Engineer: The target is the co-chaperonin GroES: MKLRPLHDRVVIRRSEEETKTAGGIVLPGSAAEKPNRGEVVAVGTGRVLDNGEVRALAVKVGDKVVFGPYSGSNTVKVDGEDLLVMSENEILAVVEA

The starting binder is an antibody Fv: VH: QVQLVQSGAEVKKPGSSVKVSCKASGGSIRNFPISWVRQAPGQGLEWMGWINAFNGGKNYAQKFQGRVIITADESSNTAYMELNSLKSEDTAVYYCAKVGGDDSSGNPFDYGVGLDIWGQGTMVTVSS VL: DIVLTQTPLSLPVSLGDQASISCRSSQSYVDQFGYEQLHWYLQKPGQSPKLLIYKASNRYSGVPDRFSGSGSGTDFTLKISRVEAEDLGVYFCSQEGYRGIHTFGAGTKLELK

Predicted structure:
């Protein structure tokens, strides 16, 4: 099953980042808090402007993005995986190499 | 300048509930999340949860999940914290606090700057 | 769960002393931009906590430059170069984590000898 986000919505897979204890032990991914980072896996068609044009979103599939800790994003389970759906406005930046 | 003013002290019996208000002035509660923190007498600080009226987001500390309800009323510019099934160990000063940010745009805060503005606190005493 | 351990729990000083308070986190955390989300608060008797230092080393507005923060990873330090009477009270470190979860240390009481 795949999500098709509408309009200005974006589907994000959260990153799994390593977390270390005070002793330097790397925690397993299942025990660690997930970061406010992820990869865009789907994008909506864009924002419909007042003049009827559709403006493309500023992010694309494959982008690594950061978002805030106080977002109102929704989690949706797809084939056993939790994905985030949020408005483009809640994405703060694309991480570039 | 944002200010947060809380409701007055309350004395409650075990098993009852309390609802503390936190009224903002000098800024809209749509522009910043409100976090709730309590402090038992002679003890440290304990985070309870936050609400973001801009996007409807919330998060509760695991300890309070199922007992705490945090809400916001934009028309009165007031956040609320309700704690149910009170016990004597819930006796504490309850604070609301503004989550700080450098960006005045109202979008998700870029990097948080901690809890920069605090209410005066509300003493809730639970005794039989 | 993250635990913040502050040392010492009580720090008796004379006015004019340098003071140093340690905060150790059980787990490292950096925000989405790579910044340490470790903050310091001062709570004076009978008052609400006040923010002093955010993101490990940044002084909040109006905080005197005798306060400085440092550290990274799991080990953080707050220093006061010359303690004044208005600096007495309880200092808390706090880590602001994912989804806005806050963790507080137990506090360090800065008090006169």

How does it sit?

Analyst: Target Tyr70 lies among heavy-chain (HC) Pro33, Trp50 and Val99 and hydrogen-bonds to light-chain (LC) Glu96 and His102. HC Asn52 and Asn55 bond to its backbone. The LC also reaches target Thr19 to Ala22, Glu33 to Arg37, Val66 and Leu92. Numbering is sequential along each chain. All structures and binding outcomes here are computed, not measured.

Engineer: The first step is LC Q32N, in CDR-L1. Gln32 touches target Asn36 and Val66 and hydrogen-bonds with Arg37 and the Phe67 backbone. What happens?

Analyst: It ranks higher and becomes the parent. Asn32 bonds to target Arg37 and the Asn36 backbone, still touching Val66, while HC Tyr111 takes over the Phe67 bond. The shorter amide probably fits better and leaves room for that tyrosine.

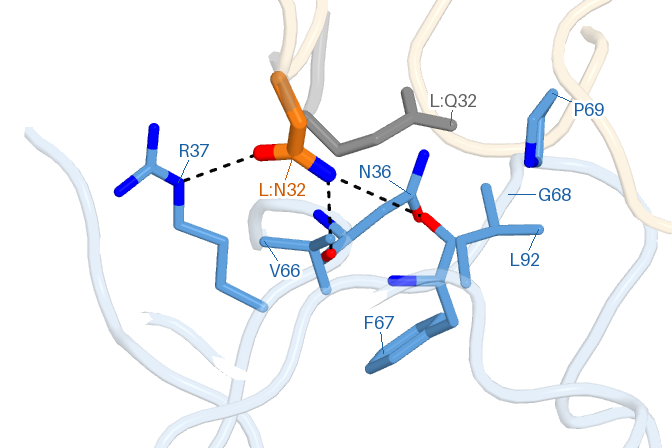
LC Q32N near target Asn36, Arg37 and Phe67, with the old side chain gray, the new orange and target residues blue. Dashes in these pictures mark polar contacts in a single prediction; the text counts only contacts that most of the models share.

Engineer: Next, HC K58R with LC Y98Q. Lys58 has no lasting contact; Tyr98, in CDR-L3, lies along target Glu33 to Pro35 and bonds to Asn36 through its backbone.

Analyst: The pair is a better predicted binder, and both carry forward. Gln98 keeps the Asn36 bond and adds one to the target's Lys34 backbone, while Arg58 makes no consistent contact. An amide may suit this exposed loop, but neither replacement can be credited alone.

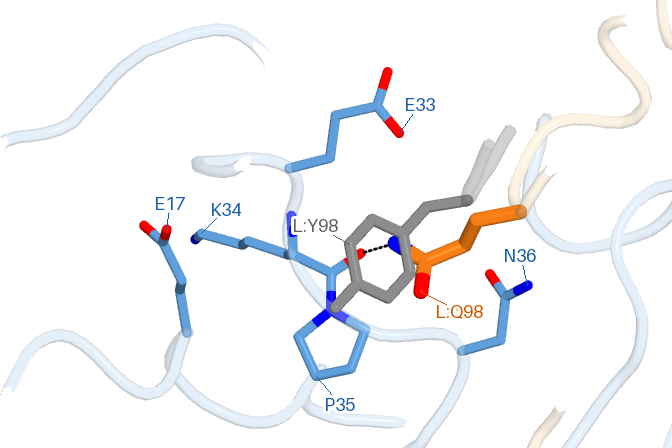
LC Y98Q beside target Glu33 to Asn36.

Engineer: What about HC W50Y with HC G57Y, in CDR-H2? Trp50 rests against target Tyr70, and Gly57 grazes Ser73.

Analyst: That ranks lower than the parent. Tyr50 still meets Tyr70 and Tyr57 reaches Ser73, but HC Tyr111 loses its bond to target Phe67. Either the smaller ring at 50 or the added bulk at 57 could be responsible.

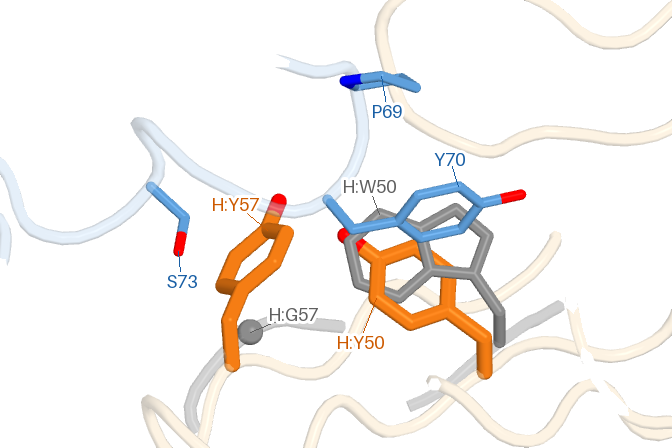
HC W50Y and G57Y with target Tyr70 and Ser73.

Engineer: And HC Y111V, in CDR-H3? Tyr111 bonds to the target's Phe67 backbone and touches Gly68, Pro69 and Leu92.

Analyst: A poorer predicted binder results. Val111 contacts target Tyr70 instead, and HC Asn55 loses its bond to that residue's backbone. Valine is probably too small to fill the ring's space.

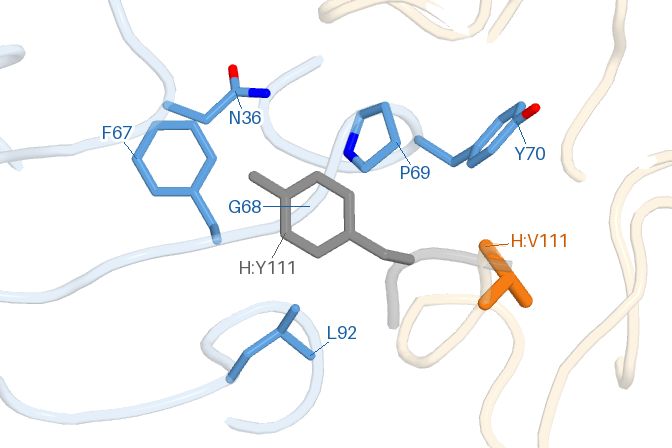
HC Y111V near target Phe67 to Tyr70 and Leu92.

Engineer: LC N32Q restores the original residue. Asn32 holds target Asn36 and Arg37 and touches Val66.

Analyst: This step ranks far lower. Gln32 gives up the Arg37 contact and reclaims the Phe67 backbone, which HC Tyr111 loses. That supports the idea that the longer amide intrudes on CDR-H3.

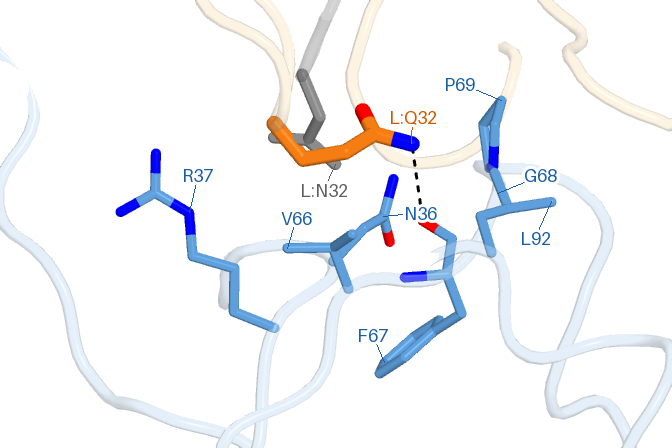
LC N32Q near target Asn36, Arg37 and Phe67.

Engineer: How does HC F109L fare? Phe109, also in CDR-H3, lies against target Asn89 and Glu90.

Analyst: It is a much poorer predicted binder. Leu109 keeps only Glu90, and HC Phe54, Asp110 and Tyr111 all lose contacts. The flat ring may brace its neighbors against this short helix in a way leucine cannot.

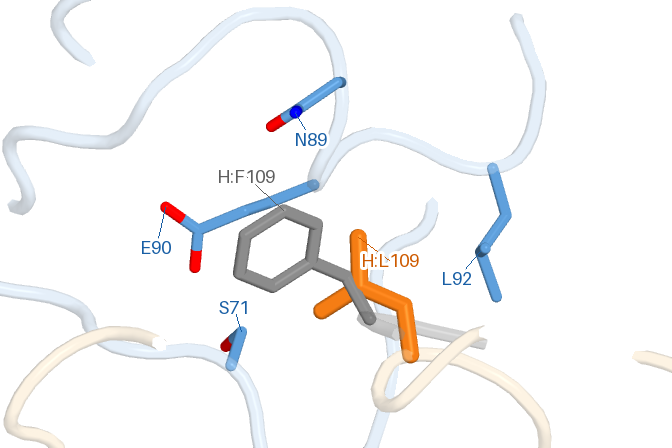
HC F109L with target Asn89 and Glu90.

Engineer: And HC F109E, replacing that same ring against Asn89 and Glu90?

Analyst: It also ranks far below the parent. The antibody settles differently, with Glu109 only brushing target Leu92. Losing the ring probably hurts again, and a carboxylate may be repelled by target Glu90.

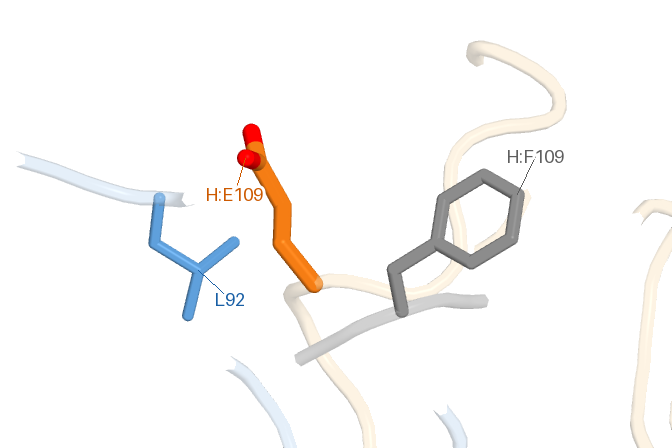
HC F109E near target Leu92, with the old binder overlaid on the new pose.

Engineer: Now HC F54E. Phe54, in CDR-H2, covers target Ser87 and Glu90.

Analyst: The design ranks much lower. Glu54 scarcely reaches target Asn89, and HC Asp110 and Tyr111 let go of Leu92. The likely cost is trading a broad contact surface for negative charge near Glu90.

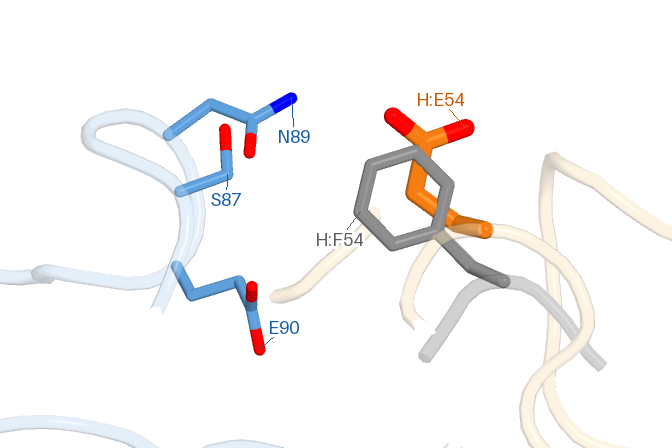
HC F54E with target Ser87, Asn89 and Glu90.

Engineer: What does HC W50D do, where the tryptophan sits against target Tyr70?

Analyst: It makes a far poorer predicted binder. No reliable placement emerges, so there are no new contacts to interpret. Presumably a small, charged side chain cannot replace the aromatic wall beside Tyr70.

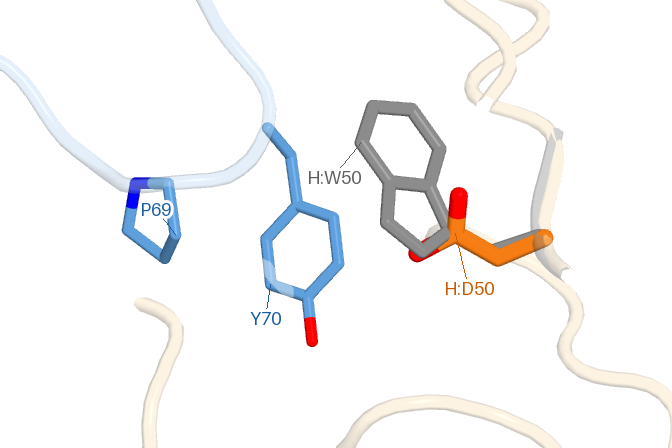
HC W50D near target Pro69 and Tyr70, with the variant overlaid on the earlier pose.

Engineer: Then LC E96D, in CDR-L3. Glu96 hydrogen-bonds to target Tyr70.

Analyst: It ranks about level, so the parent stays. Asp96 makes no lasting contact, probably being too short. The bond seems to contribute little, perhaps because water serves similarly well as a partner.

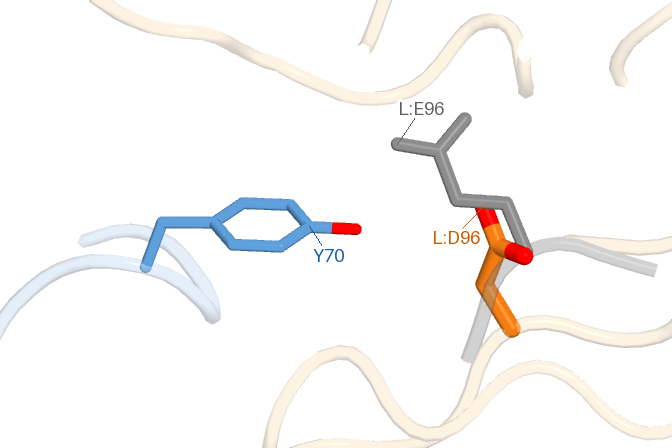
LC E96D beside target Tyr70.

Engineer: And HC D110N? Asp110 leans on target Leu92.

Analyst: Predicted binding is essentially unchanged, and the parent keeps Asp110. Asn110 makes the same contact, and LC Gln98 gains a bond to target Glu33. The charge at 110 appears unnecessary against a nonpolar leucine.

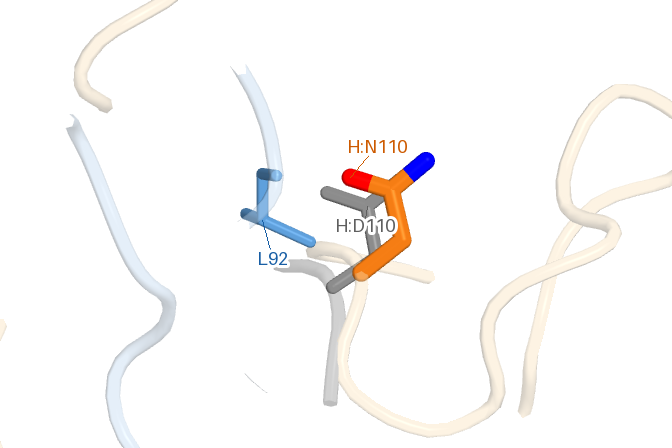
HC D110N beside target Leu92.

Engineer: Next is HC Y111F. Tyr111 still has its bond to the target's Phe67 backbone and its contacts with Gly68, Pro69 and Leu92.

Analyst: This one ranks higher and is the new parent. Phe111 trades those contacts for target Tyr70, and HC Phe109 loses Glu90. Valine also reaches Tyr70 yet ranks lower, so I infer that a large ring matters here and the hydroxyl is dispensable.

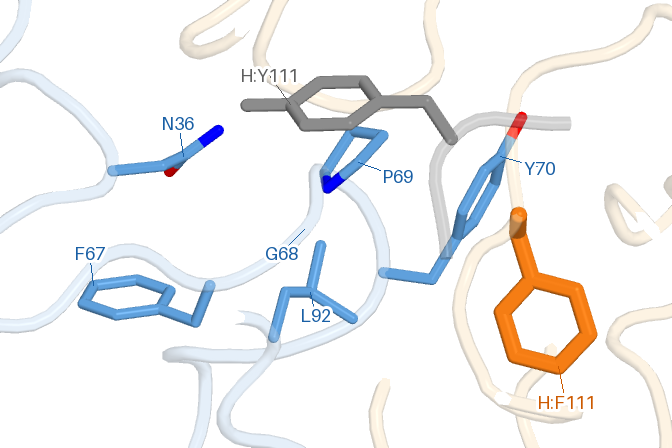
HC Y111F near target Phe67 to Tyr70 and Leu92.

Engineer: What about HC F109T with LC N32D? Phe109 touches target Asn89; Asn32 bonds to Arg37 and the Asn36 backbone.

Analyst: Together they rank far lower. Thr109 meets target Leu92 instead, while Asp32 forms a salt bridge with Arg37 but loses the Asn36 bond. Earlier results make the missing ring a likely culprit, though the aspartate's own effect is unresolved.

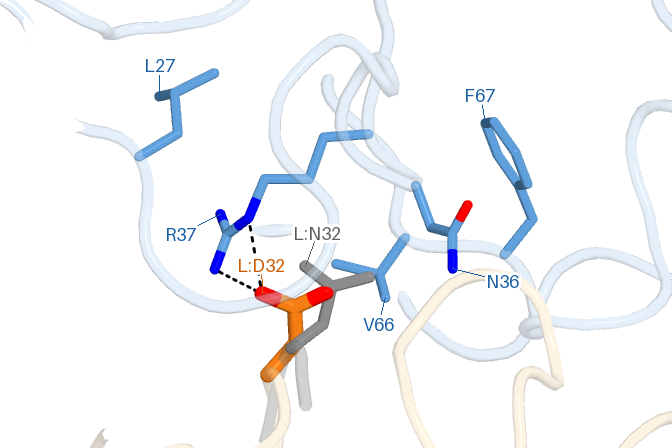
LC N32D near target Asn36, Arg37 and Val66.

Engineer: HC F54A changes the ring lying over target Ser87 and Glu90. What follows?

Analyst: The variant is a poorer predicted binder. Ala54 holds no consistent contact, the antibody repositions, and HC Asn55 loses its bond to target Asn74. With no charge introduced, this suggests the ring itself contributes.

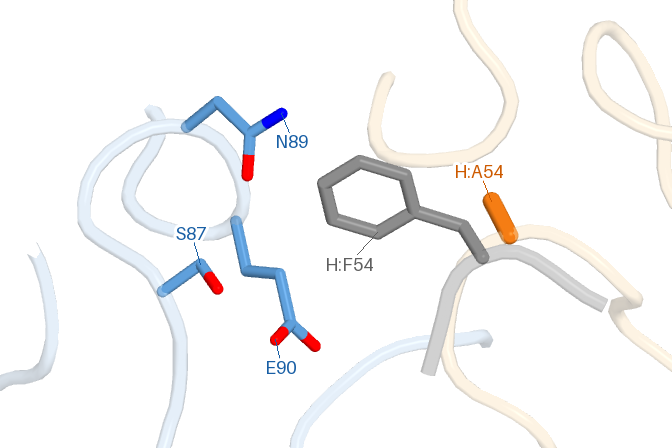
HC F54A with target Ser87, Asn89 and Glu90.

Engineer: And HC F54I, at the same contact with Ser87 and Glu90?

Analyst: It ranks below the parent too. Ile54 fails to stay in touch with the target, although HC Phe109 regains Glu90. Hydrophobicity alone seems insufficient without phenylalanine's reach and flat face.

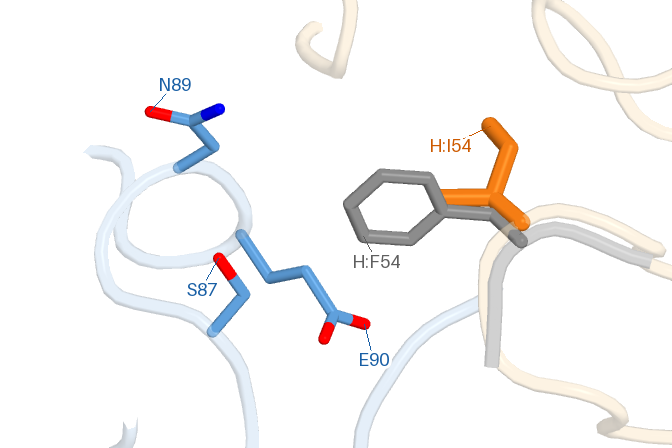
HC F54I with target Ser87, Asn89 and Glu90.

Engineer: How about HC P33L? Pro33, in CDR-H1, nestles against target Tyr70.

Analyst: It ranks much lower, and the complex has no dependable predicted arrangement, so contacts cannot explain it. Leucine might crowd Tyr70 or loosen a loop that proline stiffens.

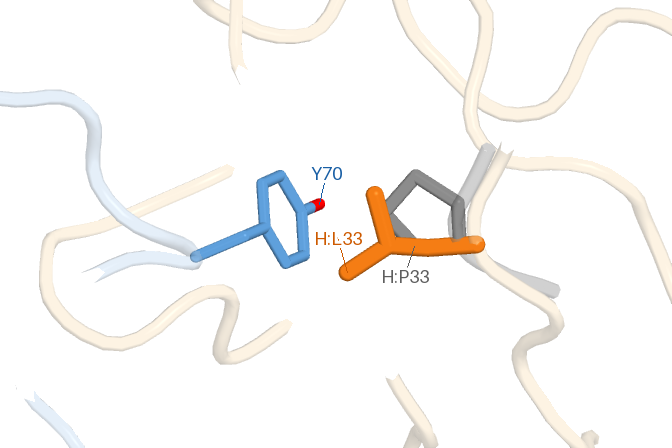
HC P33L beside target Tyr70.

Engineer: Which design is best overall?

Analyst: The one carrying LC Q32N, LC Y98Q, HC K58R and HC Y111F. It ranks far higher than the start, with moderate confidence in its modeled interface. Its sequence is: VH: QVQLVQSGAEVKKPGSSVKVSCKASGGSIRNFPISWVRQAPGQGLEWMGWINAFNGGRNYAQKFQGRVIITADESSNTAYMELNSLKSEDTAVYYCAKVGGDDSSGNPFDFGVGLDIWGQGTMVTVSS VL: DIVLTQTPLSLPVSLGDQASISCRSSQSYVDNFGYEQLHWYLQKPGQSPKLLIYKASNRYSGVPDRFSGSGSGTDFTLKISRVEAEDLGVYFCSQEGQRGIHTFGAGTKLELK

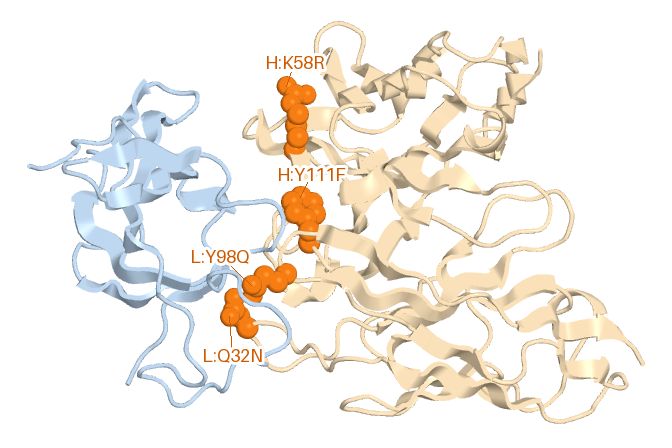
The final complex, target pale blue and binder pale orange, with side chains differing from the start as orange spheres.

Engineer: So what does this target want from a binder?

Analyst: The predictions favor surrounding target Tyr70 with compact HC Pro33 and aromatic HC Trp50 and Phe111. They favor phenylalanine at HC 54 and 109, against target Ser87, Asn89 and Glu90, and a short amide at LC 32 for Asn36 and Arg37. LC Gln98 suits the backbone around target Lys34, though its benefit is inseparable from HC Arg58. LC 96 and HC 110 tolerate the conservative replacements tried. Avoid exchanging the interface rings for aliphatic or acidic side chains, putting leucine at HC 33, or lengthening LC 32 to glutamine.